# Nanobody side chains at the interface with ClpS

The target was the ATP-dependent Clp protease adapter protein ClpS from Chrysiogenaceae.

Target sequence: MSSSKPRIEEELDLAVKEPRPYMVLLLNDDFSTWDFVVEVLVRVFRKTRDDADKITYHVHHNGQGVCGIYPFEIAQTKVQQVHELAKSRGYPLRCVMREV

Starting nanobody, numbered sequentially along the chain: QVQLAETGGGLVQPGGARTLSCAASESISSFVILGWYRQAPGKPRELVAEILRTGYTVYGDSLKGRFTISRDNAANTVNLQMNNLAPEDTALYYCNAKDPERLSPKEYWGQGTQVTVSS

Predicted structure:
């Protein structure tokens, strides 16, 4: 047992890393309906209808609206779910994620 | 075609109050957003207040709680209560309604009502 490698320290360093948070956003466009965006926010992001309306208002006015903050893999799944739902309904709605 | 008609403008002394009213040719419940904008001479049109169909309200940054937007379902109007008016509030005030069909909804505008605050 001559290994001087700090294997446990490397594993502990990786194990104690906090997940990097990602912000997930919806982007405005000229073709998606207001009610479709609300449906996305309710179904994918589990918002109440009142909160979905507030977020949709901000997408309309600011060009984008924050849907939630998640670890990378969950954020990626949310983006994919939005695009699949939009494609299935024929809407161009875009969803993006950005490291916080 | 949706028609919007503003009333309540006029001359006001500094520190005074005034209520603007906007009547719609259709039920106000059919719009996703109802609101008030204003335009002072030589300045761009700016948001004063908006109210969503759910009652959520948003106000322009410079108003500091002096203005209140509300709906009156019985009168079929959207109203703007303006308090502690200052000369800087002198502007043409416009009613706006947004149809919910699109994320960038179709907008309807009134002709505007002038509010003038004497200095």
């Amino acid at each position: 047992m001559s290994s001087s490698k700090p294997r446990i320290e490397e594993e502990l360093d990786l194990a104690v890393k906090e997940p990097r948070p990602y912000m997930v956003l919806l982007l405005n466009d000229d073709f998606s309906t207001w009610d479709f965006v609300v449906e996305v926010l309710v179904r994918v992001f589990r918002k109440t209808r009142d909160d979905a309306d507030k977020i949709t208002y901000h997408v309309h006015h600011n060009g984008q609206g924050v849907c939630g903050i998640y670890p990378f893999e969950i954020a990626q799944t949310k983006v994919q779910q939005v695009h699949e739902l939009a494609k299935s309904r024929g809407y161009p709605l875009r969803c993006v994620m950005r490291e916080v | 075609q949706v028609q919007l008609a503003e009333t309540g403008g006029g001359l006001v002394q500094p520190g005074g109050a005034r209520t603007l009213s906007c009547a719609a040719s259709e039920s106000i419940s059919s719009f996703v957003i109802l609101g008030w904008y204003r335009q002072a001479p030589g300045k761009p049109r700016e948001l004063v207040a908006e109210i969503l169909r759910t009652g959520y309200t948003v106000y322009g940054d410079s108003l500091k709680g002096r203005f209140t937007i509300s709906r009156d379902n019985a009168a079929n109007t959207v109203n703007l209560q303006m308090n502690n008016l200052a000369p800087e509030d002198t502007a043409l005030y416009y009613c706006n309604a947004k149809d919910p069909e699109r994320l960038s909804p179709k907008e309807y505008w009134g002709q505007g009502t002038q509010v003038t605050v004497s200095s």

All structures and binding changes here reflect a prediction model's assessment of each variant, and none was measured.

## CDR2 and its partner loops

The first mutant carried Tyr56→Trp in the nanobody's CDR2, and the modelled interface improved. Tyrosine had rested against ClpS Lys54, whereas tryptophan also reached ClpS Tyr57, probably because its larger ring system covered more of that helix. This mutant became the working design.

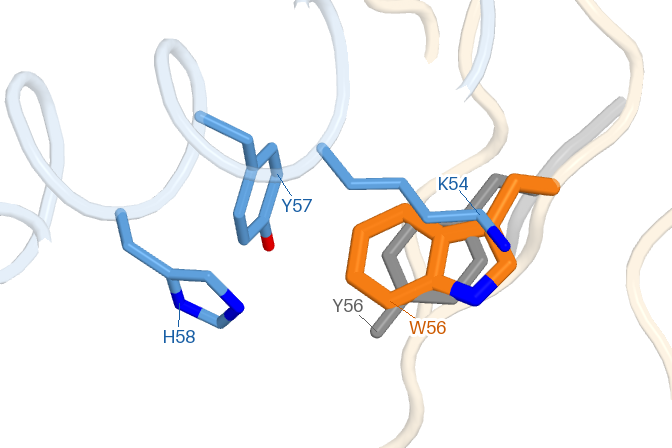
Tyr56→Trp near ClpS Lys54, Tyr57 and His58, with the old side chain gray, the new one orange and target residues blue. Each close-up shows one of several predicted models, with close polar atoms joined by dashes; the description keeps to bonds found in a majority of the models.

Combining Val32→Gly, Leu52→Gln, Trp56→Glu and Leu103→Val sent computed binding sharply down. The model could no longer place the nanobody reliably. The first three replacements removed nonpolar surface that had met ClpS Trp34, Tyr57 and their neighbors, but no single one could be blamed.

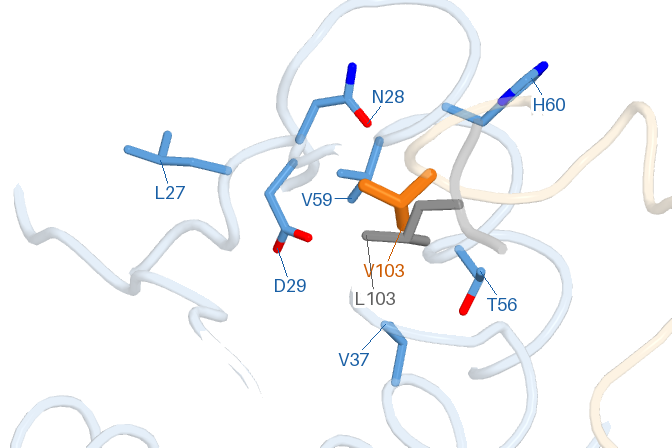
Leu103→Val among ClpS Asn28, Val37, Thr56, Val59 and His60.

A mutant with Glu50→Trp, Leu52→Lys, Arg53→His and Pro100→Val also ranked far lower, with no dependable binding geometry. In the working design, Glu50 hydrogen-bonded to ClpS Tyr57 and His61, and Arg53 formed salt bridges with ClpS Asp35 and Asp53. Both sets of polar contacts were disturbed at once, leaving the cause unresolved.

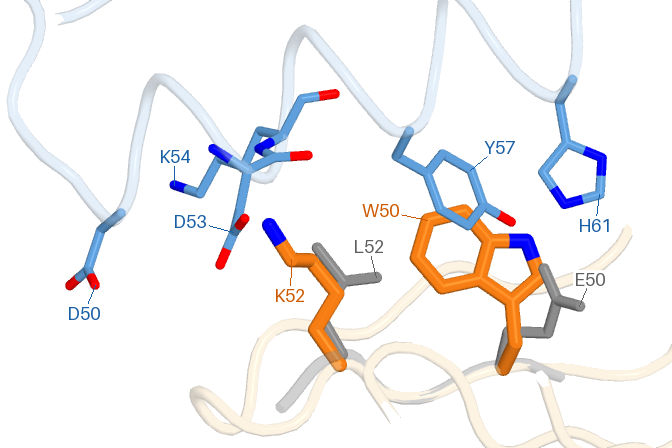
Leu52→Lys and Glu50→Trp, overlaid on the earlier pose, near ClpS Asp53, Tyr57 and His61.

Ile33→Pro, Arg53→Leu, Pro100→Leu and Leu103→Ile together came out far behind in the prediction. The nanobody's Ile33 had lain against ClpS Trp34 and Tyr57, and proline may have distorted the backbone there. With several changes and no trustworthy pose, that remained a guess.

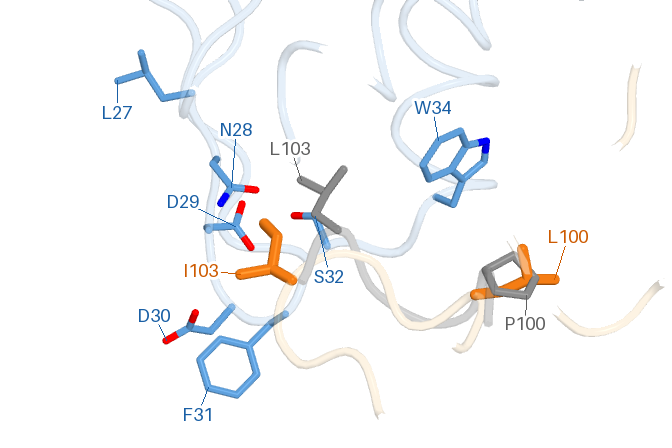
Leu103→Ile and Pro100→Leu near ClpS Asn28, Phe31, Ser32 and Trp34.

## CDR3, CDR1 and the surface around ClpS Trp34

With Leu103→His alone, the modelled interface deteriorated. This CDR3 leucine had nestled against ClpS Asn28, Val37 and Val59, while its backbone hydrogen-bonded to ClpS Ser32 and His60. Histidine only grazed the target's Asp30 and Phe31. The nanobody's Pro100 gained contact with ClpS Trp34, but its Arg102 lost ClpS Phe31 and its Pro105 lost ClpS His60. A polar ring apparently fitted this largely nonpolar recess poorly, and the working design stayed as it was.

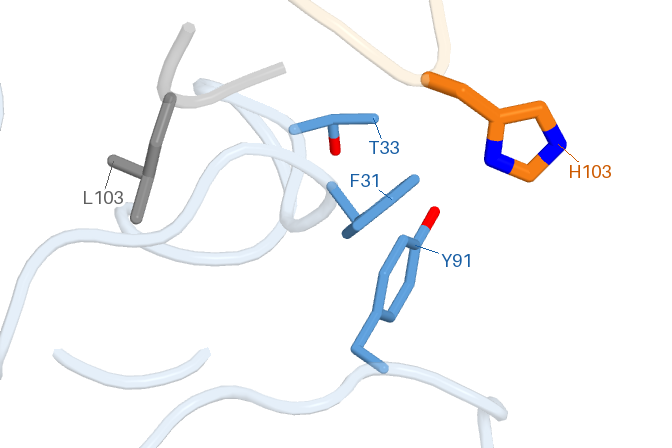
Leu103→His, with the old binder overlaid on the new pose, near ClpS Phe31, Thr33 and Tyr91.

The mutant bearing Ser29→Thr, Val32→Ile and Val58→Pro ranked higher and became the working design. Nanobody position 32 still touched ClpS Trp34, position 58 still touched ClpS Tyr57, and position 29 had no lasting contact either way. These unchanged partners did not explain the gain.

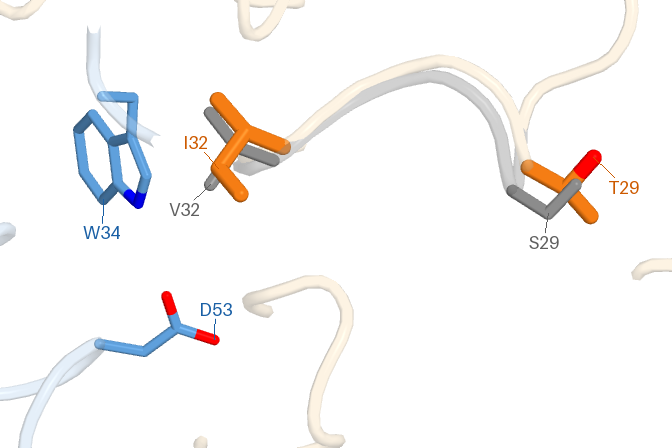
Val32→Ile and Ser29→Thr, with ClpS Trp34 and Asp53.

Next came Arg53→Ile, Glu101→Gly, Leu103→Val and Glu107→Gln, and computed binding went up greatly. The nanobody's Glu101 had only brushed the target, but glycine formed a backbone-to-backbone hydrogen bond with ClpS Trp34. Val103 kept leucine's contacts and added packing against ClpS Trp34, Thr56 and His60, suggesting that smaller residues let CDR3 settle closer. Nearby, its Ser104 gained a hydrogen bond to the ClpS Asp29 backbone, while Gln107, like the glutamate, hardly met ClpS His60.

There were losses too. Ile53 gave up arginine's salt bridges, the nanobody's Leu52 and Thr54 drew back from ClpS Asp53, and its Arg102 lost a hydrogen bond to the ClpS Phe31 backbone. The salt bridges were evidently dispensable in this setting. Credit could not be divided among the four replacements, and all were carried forward.

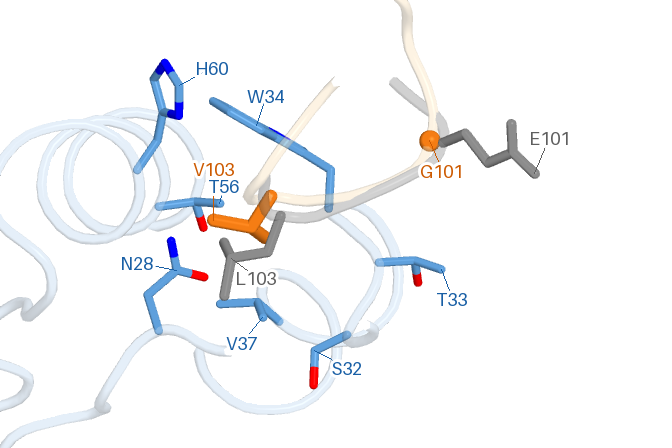
Leu103→Val and Glu101→Gly beside ClpS Ser32, Trp34, Val37, Thr56 and His60.

Ile33→Met in CDR1 came out ahead in the prediction and joined the working design. Both side chains lay against ClpS Trp34 and Tyr57. No new partner accounted for the gain, though flexible, unbranched methionine may have fitted these aromatic rings more snugly.

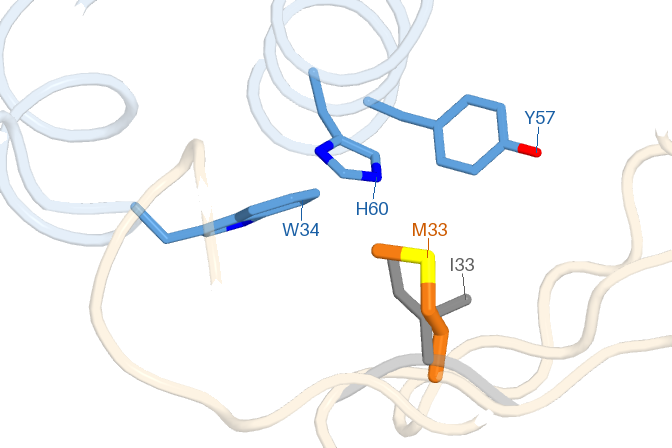
Ile33→Met near ClpS Trp34, Tyr57 and His60.

The modelled interface deteriorated severely with Ile32→Phe, Arg102→Glu and Ser104→Asp, and no convincing complex emerged. The nanobody's Arg102 had leaned on ClpS Phe31 and bonded to the ClpS Asp30 backbone, while its Ser104 bonded to ClpS Asn28 and Asp29. New negative charges beside this acidic loop were plausibly repelled, although extra bulk against ClpS Trp34 could also have mattered.

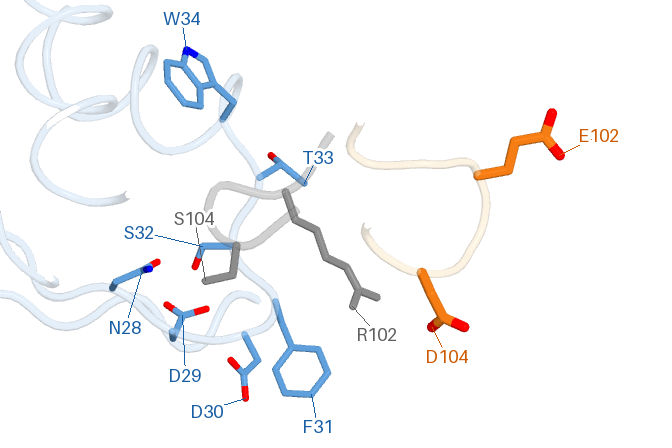
Arg102→Glu and Ser104→Asp, overlaid on the earlier pose, beside ClpS Asn28, Asp29, Asp30 and Phe31.

## The face around ClpS Tyr57

On its own, Glu50→Tyr ranked far lower and left the nanobody's placement uncertain. The CDR2 glutamate had accepted hydrogen bonds from ClpS Tyr57 and His61 while also lying against that tyrosine. A bulky, neutral ring probably could not reproduce the carboxylate's bonding geometry.

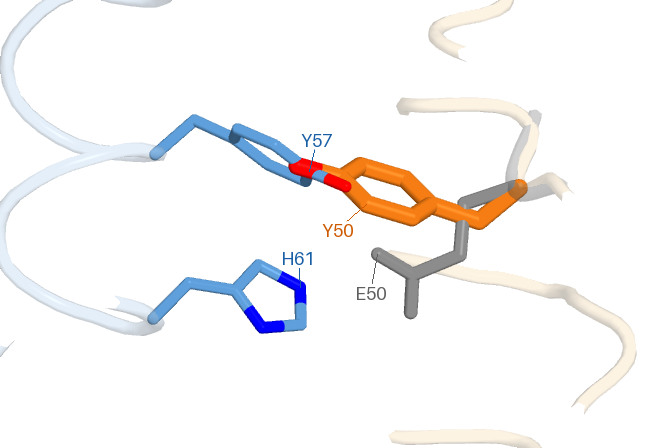
Glu50→Tyr, overlaid on the earlier pose, with ClpS Tyr57 and His61.

Computed binding fell steeply for the mutant with Met33→Phe, Glu50→Trp and Val103→His, which gave no reliable pose. It removed the nanobody's Glu50 carboxylate and put histidine into the recess beside ClpS Val37 and Val59. Similar changes had each been costly alone, so little could be learned about Phe33.

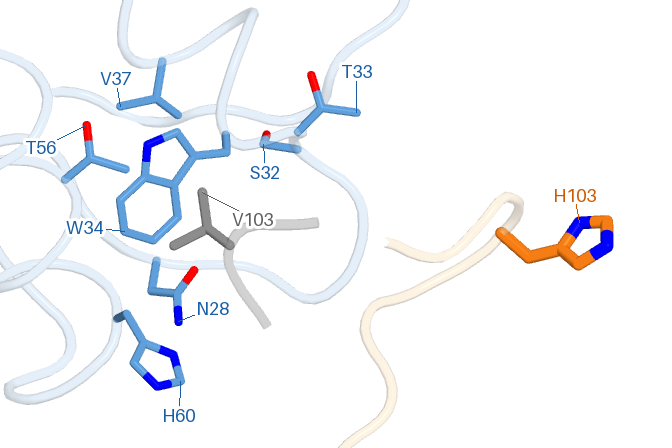
Val103→His, overlaid on the earlier pose, among ClpS Trp34, Val37, Thr56 and His60.

Trp56→Gln came out far behind in the prediction, without a well-defined complex. Tryptophan had spanned ClpS Lys54 and Tyr57. Since tyrosine had also supported an interface from this position, the likely requirement was a broad aromatic surface, which glutamine lacks.

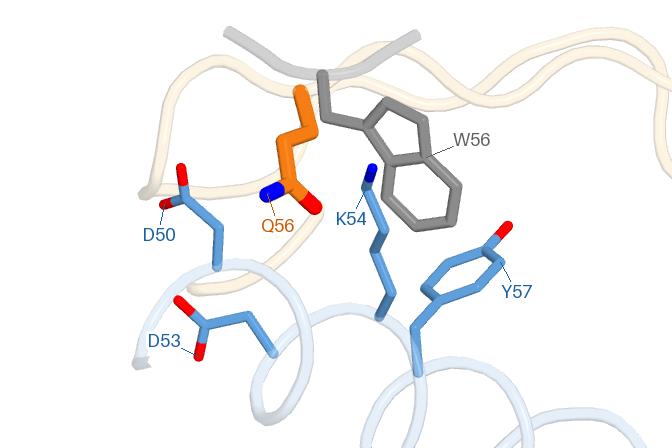
Trp56→Gln near ClpS Asp53, Lys54 and Tyr57.

## CDR3 and the loop from ClpS Asn28 to Thr33

With only Ser104→Asp, computed binding dropped heavily, and the model found no secure docking arrangement. Serine had hydrogen-bonded to ClpS Asn28 and the backbone of ClpS Asp29. Aspartate lacks the hydroxyl donor and would bring negative charge toward ClpS Asp29 and Asp30. This replacement could by itself have explained the earlier triple mutant that contained it.

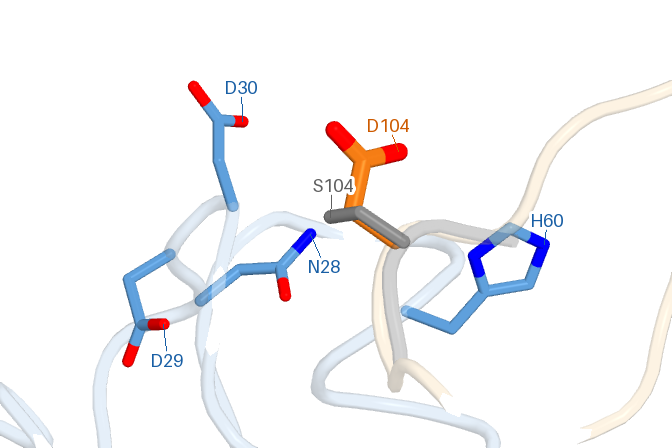
Ser104→Asp beside ClpS Asn28, Asp29, Asp30 and His60.

The combination of Glu50→Met, Gly101→Leu and Val103→Leu ranked much lower and yielded no credible pose. Methionine could not supply glutamate's hydrogen bonds, and a side chain at nanobody position 101 may have obstructed the backbone's approach to ClpS Trp34. Leucine had been accommodated at 103 before, making it a less obvious suspect.

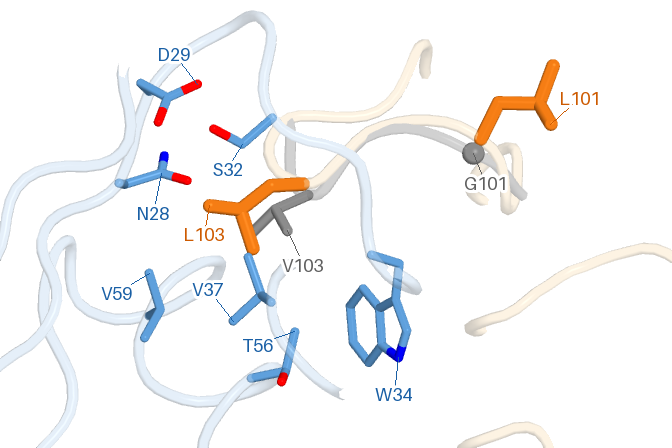
Val103→Leu and Gly101→Leu near ClpS Ser32, Trp34, Val37 and Val59.

Under Arg102→Ile, Ser104→Asp and Pro105→Thr, the modelled interface again deteriorated badly, leaving the binding mode unclear. The nanobody's Arg102 and Pro105 had rested on ClpS Phe31 and His60, respectively. Because Asp104 had been so damaging alone, their importance could not be judged.

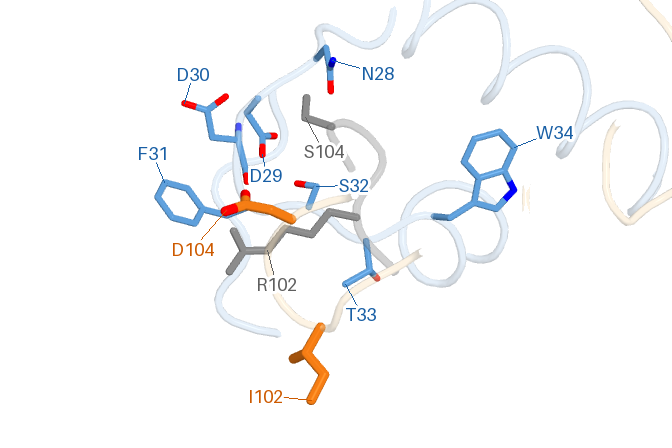
Arg102→Ile and Ser104→Asp, overlaid on the earlier pose, along ClpS Asn28 to Trp34.

## CDR2 and CDR3 across the site

Leu52→Trp, Ser104→Thr and Pro105→Gly put the next mutant far behind in the prediction, with no settled pose. Tryptophan may have crowded ClpS Tyr57, threonine added a methyl group beside ClpS Asn28, and glycine removed the ring that had met ClpS His60. Any of these could have contributed.

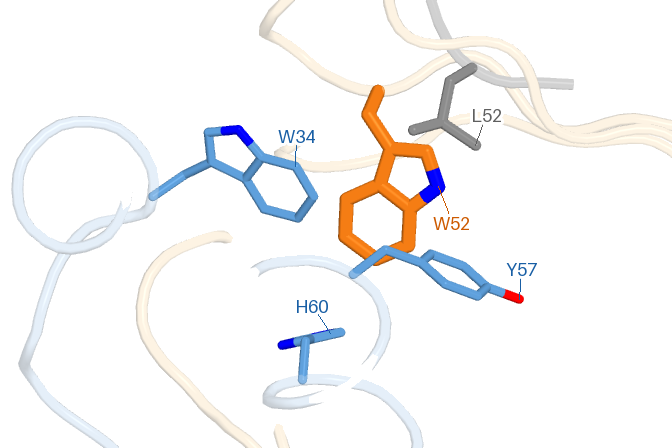
Leu52→Trp near ClpS Trp34, Tyr57 and His60.

Computed binding went far down with Leu52→Lys alone, and the model could not position the nanobody with confidence. Leucine had made a nonpolar contact with ClpS Tyr57. Burying a charge there was probably costly, and the nearby ClpS Asp53 did not appear to compensate.

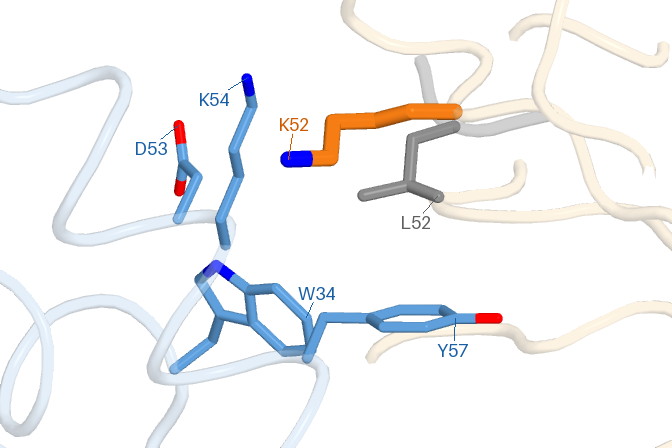
Leu52→Lys, overlaid on the earlier pose, near ClpS Asp53, Lys54 and Tyr57.

A mutant with Glu50→Asn, Thr54→Arg, Trp56→Tyr and Ser104→Tyr ranked far lower, again lacking a dependable pose. The nanobody's Thr54 had scarcely reached ClpS Asp53, but the other replacements changed side chains bound to ClpS Tyr57, His61 and Asn28. Their separate effects remained unknown.

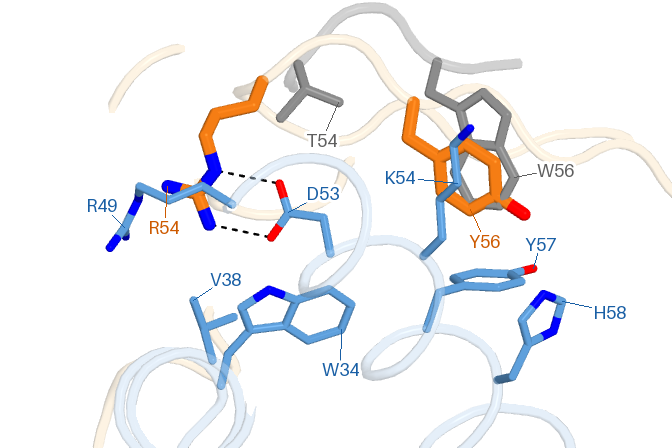
Trp56→Tyr and Thr54→Arg near ClpS Asp53, Lys54, Tyr57 and His58.

## The whole interface

The best design overall was the working design reached with Ile33→Met. It also retained Ser29→Thr, Val32→Ile, Arg53→Ile, Tyr56→Trp, Val58→Pro, Glu101→Gly, Leu103→Val and Glu107→Gln. It came out far ahead of the starting nanobody in the prediction, with a confidently modelled interface.

Final nanobody: QVQLAETGGGLVQPGGARTLSCAASESITSFIMLGWYRQAPGKPRELVAEILITGWTPYGDSLKGRFTISRDNAANTVNLQMNNLAPEDTALYYCNAKDPGRVSPKQYWGQGTQVTVSS

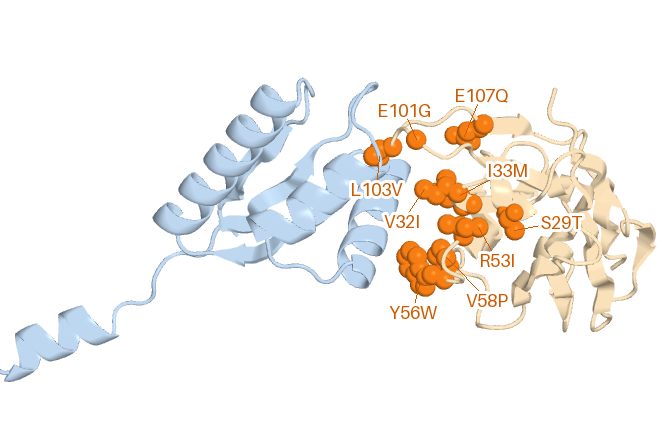
The final complex, with ClpS pale blue, the nanobody pale orange and side chains that differ from the start as orange spheres.

Around ClpS Trp34 and Tyr57, the predictions favored nonpolar cover from the nanobody: methionine at 33, leucine at 52 and tryptophan at 56, supported by Ile32 and Pro58. They also favored keeping its Glu50 as the hydrogen-bond partner of ClpS Tyr57 and His61.

In CDR3, they favored a compact aliphatic residue at 103, seated against ClpS Val37, Thr56 and Val59, and a small hydroxyl at 104 facing ClpS Asn28. Gly101 and Val103, which arrived together, made backbone hydrogen bonds to the target. The nanobody's Arg102 met ClpS Phe31 and its Lys98 and Pro105 met ClpS His60, though none was tested alone. Salt bridges from nanobody position 53 were not required.

The clearest things to avoid in the binder, according to the predictions, were a bulky ring in place of Glu50, a positive charge at 52, loss of the aromatic ring at 56, histidine at 103 and a negative charge at 104 beside the target's acidic loop.